Designing a minibinder for an arrestin-like N-terminal domain-containing protein

The target is an arrestin-like N-terminal domain-containing protein from Chloroflexota.

Target sequence: MTTMQFNFRDYRSMYDNTPVFYPGDRVAGQVVIVPDQAVSCRNIRVDVGWYTQGKGDRDREIIHQYIIDVQRLEPGVPVSQQFAADIPTMPYTFSGHLINIIWAVQVTVDIAMRGDINGAGLFIVRPPQKHGID

Starting binder sequence: MKGKKLKKEALKYFDKFEDFVEGKEEISFDELRDTLEYYVIFYLEFIRKNEPTKKELKQAKKVARQLLEYLKEEGLEEEFEDARDYLEEILKQ

Predicted complex (target, then binder):
């Protein structure tokens, strides 16, 4: 199994082991990808953005994308990508009965003749602090 | 097609809440929750994309103010904190 480790920096806090950011923050970190077997691929995409689940059209927005120009992954040999993006004013993370709004760094190892290898590092975007708490 | 139907459904929930405030309807707790979540959907699918008419936006904002007051009066502000943030964003529109 290919492993993916998402290491976030400069988050304001953690909620249930998930980094928390606010609009205007810069989400930043590194993903490290370690295949368990040799993989031939077109590239690797690292997308910082959000998407929805539930009612309505499936919305998504990529606020920043990185493309790793690699065509071969070797077992046990890590491939890494630094990421950073400025978090927009909206939307906020939302977990509801009808709709979820999910912020993530999503990784796609783009494989021509097989299904892609996918992984995600979730983070939370909260609205500006309302209670005056640091 | 689906977007238009979804907008109409959201507006129906908003209208029903207004009728409730006016004493013309009753709503359940599940309907209150769903109304609040339809505001999240309304923001994402329509306001962000400039799709509501001026009349639709005016109605949505009127009912958003009624919802915020209701949550305060009933002591439900903390329970629906995340949805409340979207109501406040809509009022800025």
């Amino acid at each position: 199994m290919t492993t993916m480790q998402f290491n976030f920096r400069d988050y304001r806090s953690m909620y249930d082991n998930t980094p928390v950011f606010y609009p205007g923050d810069r989400v930043a970190g590194q993903v490290v990808i370690v295949p368990d077997q040799a993989v031939s691929c077109r590239n690797i995409r690292v997308d910082v953005g959000w998407y929805t689940q539930g009612k309505g059209d499936r919305d998504r927005e990529i606020i920043h994308q990185y493309i790793i120009d690699v065509q071969r992954l070797e077992p046990g040999v890590p491939v890494s990508q630094q990421f950073a993006a400025d978090i927009p004013t909206m939307p906020y993370t939302f977990s509801g009965h009808l709709i979820n709004i999910i912020w993530a760094v999503q990784v796609t190892v783009d494989i021509a003749m097989r299904g892609d290898i996918n992984g995600a590092g979730l983070f939370i975007v909260r609205p500006p602090q309302k209670h005056g708490i640091d | 097609m689906k977007g238009k139907k979804l907008k109409k459904e959201a507006l129906k929930y908003f209208d029903k809440f207004e009728d409730f405030v006016e004493g013309k309807e009753e709503i359940s707790f599940d309907e209150l929750r769903d109304t609040l979540e339809y505001y999240v959907i309304f923001y994402l699918e329509f306001i962000r994309k400039n799709e509501p008419t001026k009349k639709e936006l005016k109605q949505a904002k009127k009912v958003a103010r009624q919802l915020l007051e209701y949550l305060k009066e009933e002591g439900l502000e903390e329970e629906f904190e995340d949805a409340r943030d979207y109501l406040e964003e809509i009022l800025k529109q």

Nothing here is measured in an experiment: the structures and the effects on binding are all computational predictions.

Variant 1. What does p.Val40Glu, in helix 2 of the binder, do to the starting design? Result: a large predicted loss, so the starting design remains the incumbent. Val40 rests against the target's Phe94 and Ile99, whereas glutamate keeps only Phe94. Binder Tyr38 also loses touch with target Lys55. The likely cost is placing a carboxylate, which prefers water, against a hydrophobic surface.

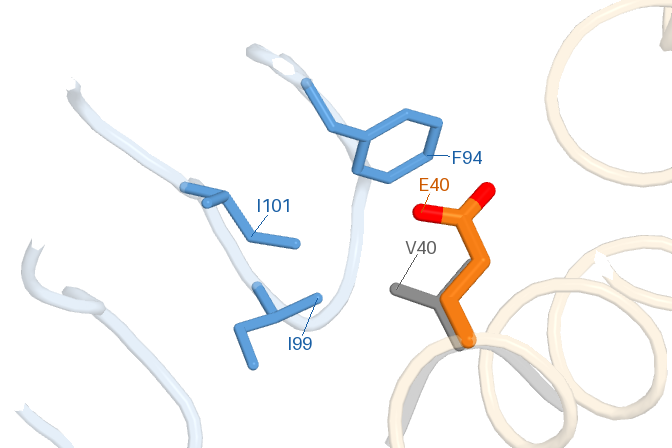
The p.Val40Glu site, with the old side chain in gray, the new one in orange, and target Phe94, Ile99 and Ile101 in blue. In every panel, a dashed line is a polar contact in that particular model; some don't hold up in repeat predictions, and the text doesn't count them.

Variant 2. How does p.Asp85Glu, in helix 4, compare with the incumbent? Result: it is predicted to bind better and becomes the incumbent. Both side chains lie against the target's Tyr92 and Pro127, so the contacts do not explain the gain. Glutamate's extra methylene may let the same charge sit more comfortably there.

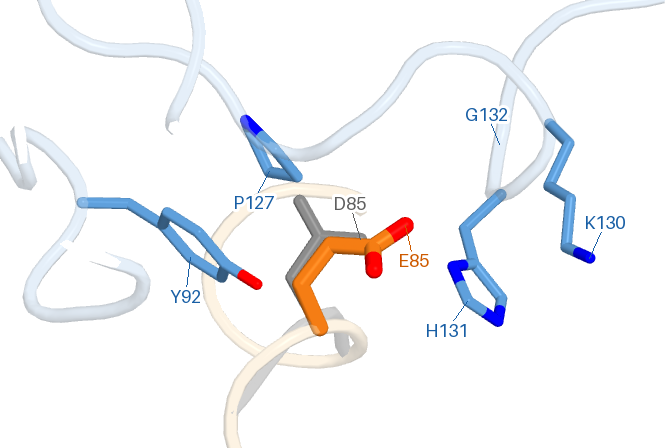
Binder p.Asp85Glu beside target Tyr92, Pro127 and Lys130.

Variant 3. What follows when p.Glu37Tyr and p.Val40Phe are made together in helix 2? Result: the variant is predicted to bind far worse and is discarded. In the incumbent, Glu37 nestles against the target's Phe94, Gly96, His97 and Leu98 and hydrogen-bonds to the backbone of His97 and Leu98, while Val40 meets target Phe94 and Ile99. The variant cannot be placed reliably on the target. The aromatic rings may crowd this loop, but neither mutation can be blamed separately.

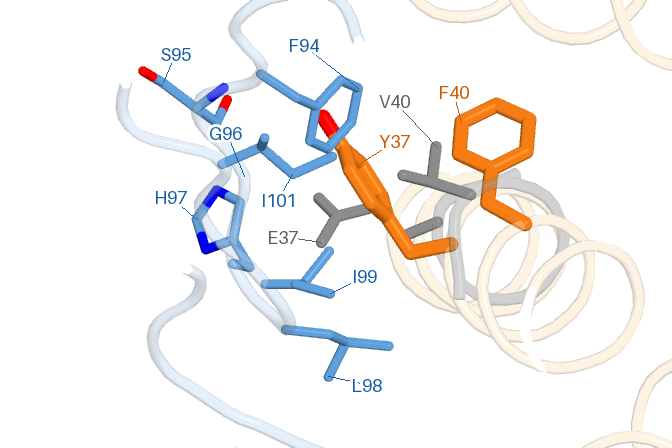
Binder p.Glu37Tyr and p.Val40Phe, overlaid on the incumbent's pose, with target Phe94 through Ile99.

Variant 4. Does p.Arg48Ile, further along helix 2, help or hurt? Result: the predicted loss is large, and arginine stays. Arg48 leans on the target's Trp50 and forms a salt bridge with its Asp59. Isoleucine has neither the reach nor the charge, which may account for the loss, although the modelled complex is too uncertain to show new contacts.

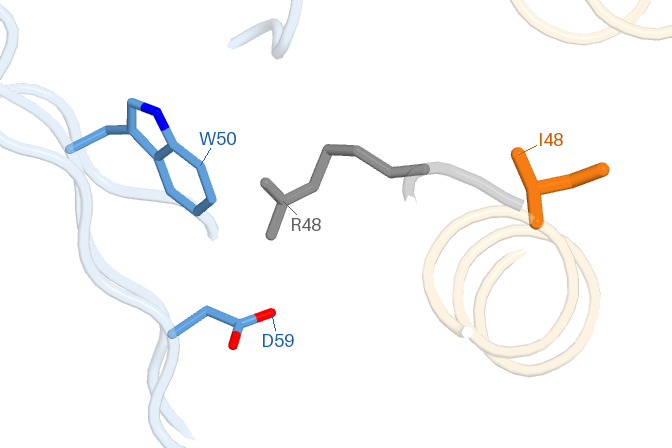
Binder p.Arg48Ile, overlaid on the incumbent's pose, near target Trp50 and Asp59.

Variant 5. What is the effect of p.Tyr39Lys in helix 2? Result: predicted binding is much worse, and the incumbent stands. Tyr39 has no lasting contact with the target, yet the variant has no dependable binding arrangement. Interface contacts offer no explanation; perhaps the ring supports the binder's own fold.

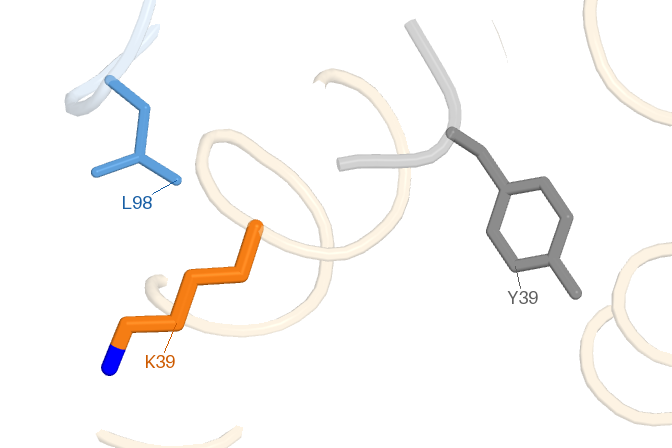
Binder p.Tyr39Lys, superimposed on the incumbent's pose, with target Leu98.

Variant 6. How does the binder fare with p.Glu9Arg in helix 1 and p.Arg33Tyr in helix 2? Result: a predicted loss, and neither is kept. Glu9 forms a salt bridge with the target's Lys55, whereas Arg9 sets a positive charge beside that lysine, which also loses its contact with binder Tyr38. Tyr33 touches target His97, as Arg33 does. Charge repulsion is a plausible cause, but the pair does not isolate it.

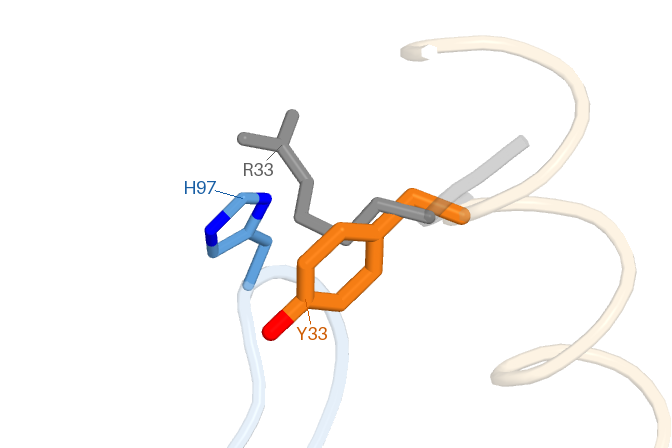
Binder p.Arg33Tyr next to target His97.

Variant 7. What happens with p.Glu37Arg alone, in helix 2? Result: it is predicted to bind far worse, so glutamate remains. The carboxylate of Glu37 can accept hydrogen bonds from the backbone amides of target His97 and Leu98. Arginine's longer, positive side chain is a donor and probably cannot fill that role. No trustworthy placement emerges for this variant.

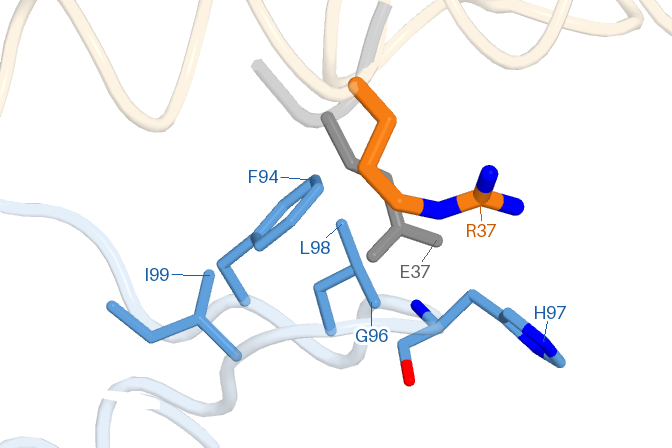
Binder p.Glu37Arg with target Phe94, Gly96, His97 and Leu98.

Variant 8. Where does p.Tyr86Leu, in helix 4, leave the design? Result: with a large predicted loss, and the mutation is dropped. Tyr86 contacts the target's Met90 and Tyr92 and hydrogen-bonds to the backbone of Tyr92. Leucine retains only Met90, and binder Val40 loses contact with target Ile99. The smaller, branched side chain seems unable to cover the surface that a ring covers.

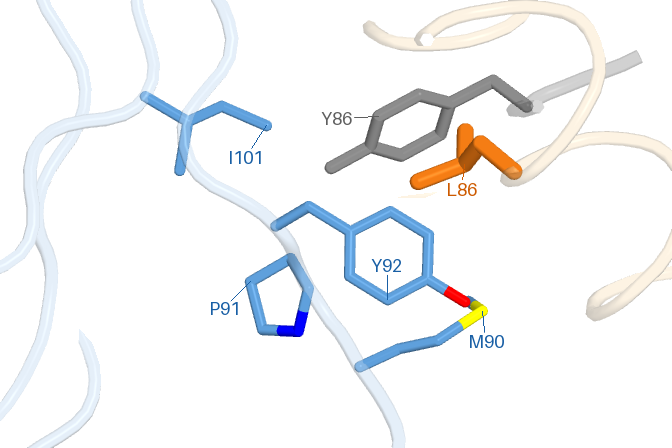
Binder p.Tyr86Leu among target Met90, Pro91, Tyr92 and Ile101.

Variant 9. Is p.Leu44Glu, in helix 2, a gain or a loss? Result: a large predicted loss, which leaves the incumbent in place. Leu44 sits against Trp50 and Ile101 in the target's strands. Glutamate still reaches Ile101 but gives up Trp50 and comes close to the target's negative Asp59. Lost hydrophobic packing and charge repulsion probably both contribute.

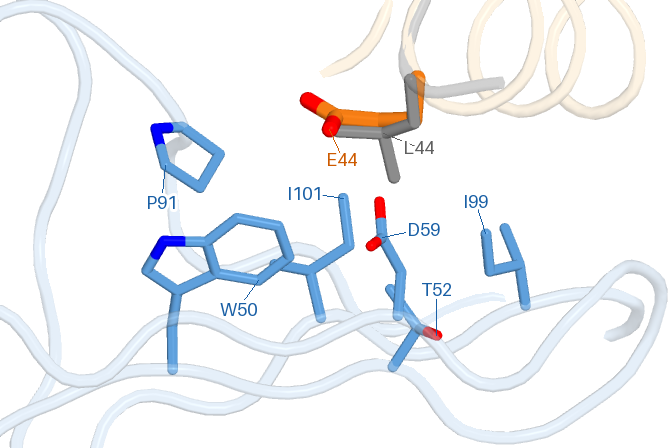
Binder p.Leu44Glu with target Trp50, Asp59 and Ile101.

Variant 10. What comes of combining p.Glu37Thr in helix 2 with p.Glu81Asp in helix 4? Result: the pair is predicted to bind much worse and is set aside. Its position on the target is uncertain. In the incumbent, Glu81 makes no consistent target contact, while Glu37 bonds to the backbone of target His97 and Leu98. Threonine may be too short to do the same, though an effect of Asp81 cannot be excluded.

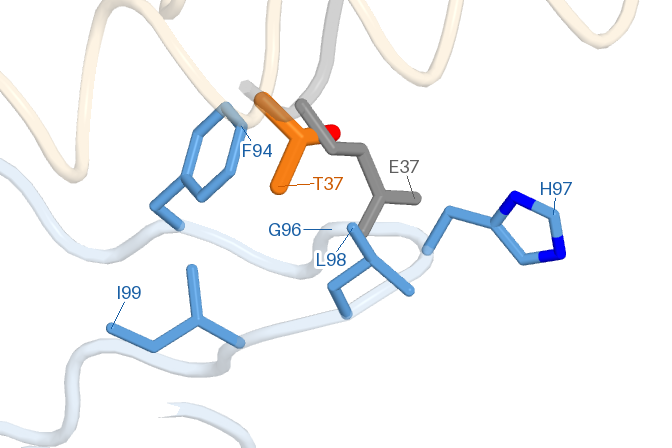
Binder p.Glu37Thr alongside target Phe94, Gly96, His97 and Leu98.

Variant 11. What do p.Glu45Lys in helix 2 and p.Tyr86Phe in helix 4 do together? Result: they give a predicted gain, and both join Glu85 in the new incumbent. Glu45 lies near the target's like-charged Asp57 and Asp59. Lys45 instead hydrogen-bonds to the Asp57 backbone and forms a salt bridge with Asp59, while binder Arg48 gives up its own bridge to that aspartate. Phe86 lacks tyrosine's hydroxyl and loses the backbone hydrogen bond, but its packing extends from target Met90 and Tyr92 to Pro91, Phe94 and Ile101. Better charge matching, broader hydrophobic contact or both could be responsible.

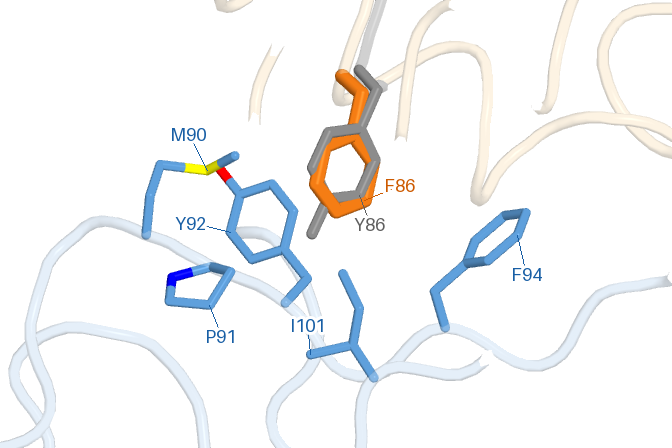
Binder p.Tyr86Phe among target Met90, Pro91, Tyr92, Phe94 and Ile101.

Variant 12. How does p.Gly3Met, in helix 1, affect the design? Result: predicted binding is about the same, and glycine stays. Gly3 has no regular target partner, whereas methionine reaches the target's Gly56 and Asp57. This polar loop may offer a hydrophobic side chain little, so added contact need not bring a predicted gain.

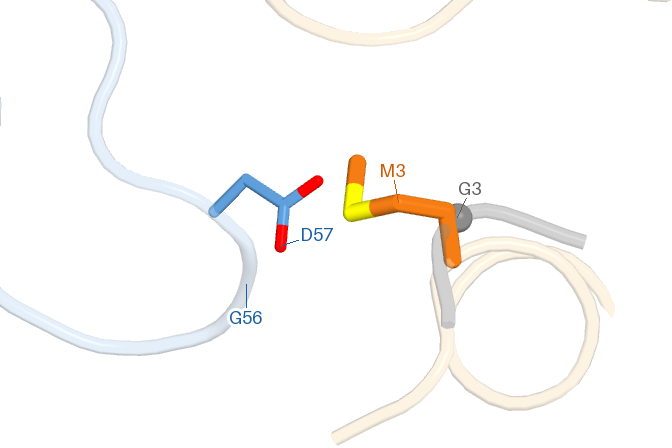
Binder p.Gly3Met near target Gly56 and Asp57.

Variant 13. What about p.Arg84Ile in helix 4? Result: essentially no predicted change, and the incumbent is retained. Arg84 lies close to the target's Lys130, another positive charge. Isoleucine removes that pairing and makes no stable target contact, while binder Arg33 gains a hydrogen bond to target His97. The repulsion may be weak because both flexible side chains can turn toward water.

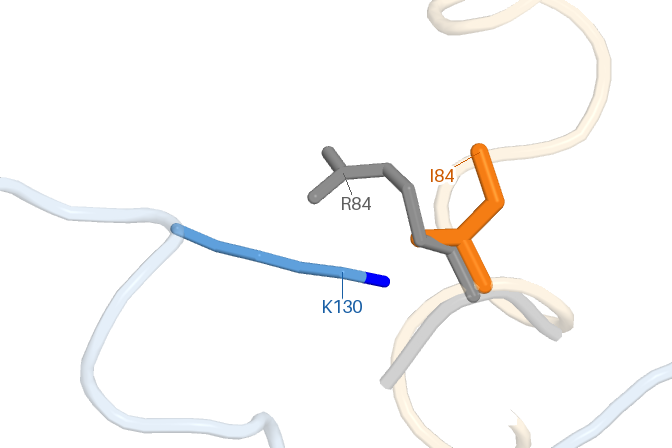
Binder p.Arg84Ile and target Lys130.

Variant 14. What does the charge reversal p.Lys5Glu do in helix 1? Result: the variant is predicted to bind about as well as the incumbent and is not adopted. Neither side chain keeps up a contact with the target, which suggests that charge at this position matters little.

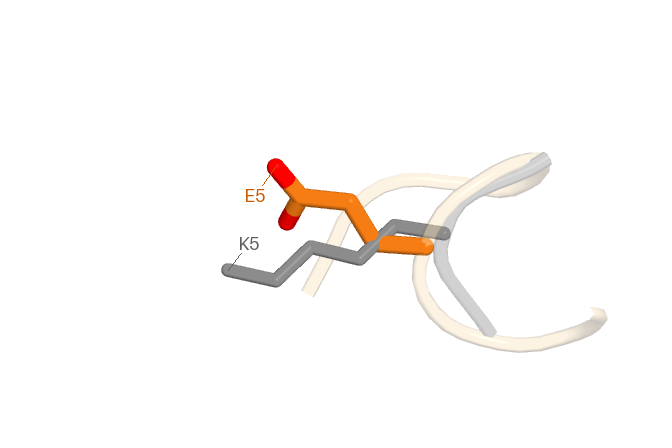
Binder p.Lys5Glu, with no target residue near enough to draw.

Variant 15. How do p.Glu37Lys in helix 2 and p.Arg84Leu in helix 4 perform as a pair? Result: a large predicted loss rules both out. Glu37's bonds to the target backbone and Arg84's proximity to target Lys130 give way to a complex that cannot be modelled with confidence. Because isoleucine is tolerated at binder position 84 and p.Glu37Arg alone is very costly, Lys37 is the likelier cause, though it is not tested separately.

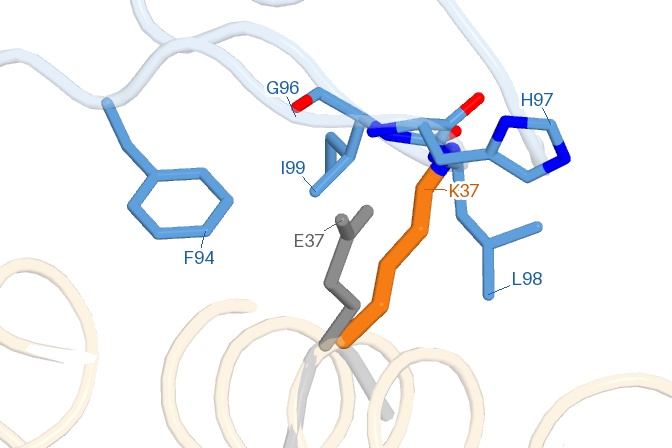
Binder p.Glu37Lys, overlaid on the incumbent's pose, with target Phe94, Gly96, His97 and Leu98.

Variant 16. What does p.Val40Met do in helix 2? Result: it is predicted to bind worse, and valine is kept. Methionine retains valine's contact with target Phe94 but not with Ile99. Binder Arg33 and Asp34 gain hydrogen bonds to target His97, and binder Glu37 bonds to the backbone of target Ile99. However, the binder loses the Lys45 salt bridge to target Asp59, the Ala83 contact with target Phe94 and the Glu85 contact with target Tyr92. The longer side chain may shift the binder's seating, so hydrophobic character alone seems insufficient here.

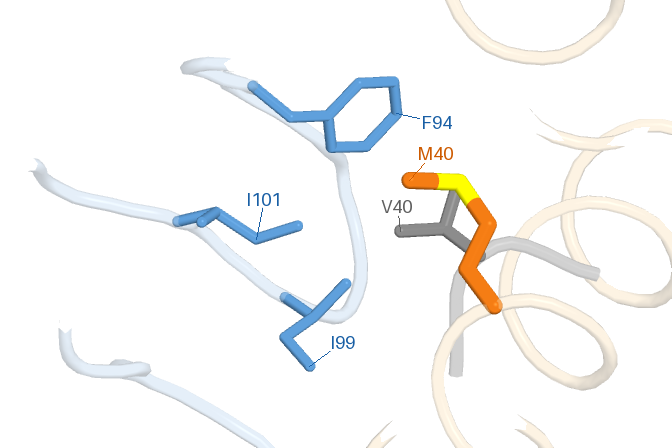
Binder p.Val40Met beside target Phe94, Ile99 and Ile101.

The best design overall is variant 11, which carries p.Glu45Lys, p.Asp85Glu and p.Tyr86Phe. It is predicted to bind better than the starting design, and its interface is modelled with confidence.

Final binder sequence: MKGKKLKKEALKYFDKFEDFVEGKEEISFDELRDTLEYYVIFYLKFIRKNEPTKKELKQAKKVARQLLEYLKEEGLEEEFEDAREFLEEILKQ

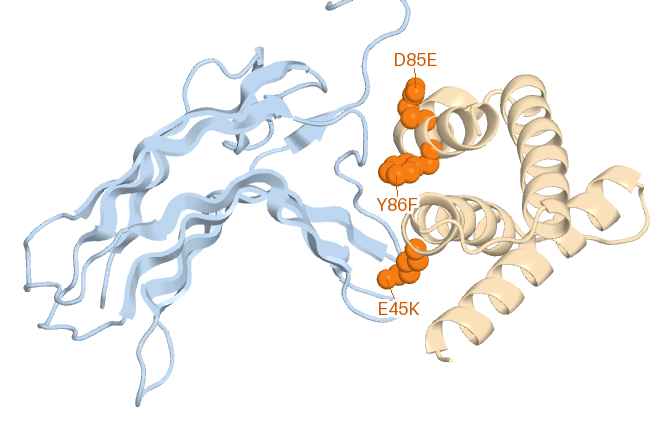
The whole final complex, with the target in pale blue, the binder in pale orange and the side chains that differ from the start as orange spheres.

For this target, the predictions favor a hydrophobic center on binder helices 2 and 4. It includes a compact Val40 against target Phe94 and Ile99, a nonpolar Leu44 against target Trp50, Pro91 and Ile101, and an aromatic ring at binder position 86 over target Met90 and Tyr92. Beside this center, they favor Glu37 as a hydrogen-bond acceptor for the backbone of target His97 and Leu98: every variant that replaces it, alone or in a pair, shows a large predicted loss. At binder position 85, glutamate is preferred to aspartate.

Around the edge, the favored design matches charges. Binder Lys45 and Lys49 pair with target Asp59, binder Arg48 with target Glu61, and binder Glu9 with target Lys55, although of these only Arg48 is tested alone. The predictions argue against glutamate at binder positions 40 and 44, a longer side chain at 40, leucine at 86 and isoleucine at 48. The single mutations at binder positions 3, 5 and 84 make little predicted difference, but p.Tyr39Lys warns that a residue with no lasting target contact is not always free to change.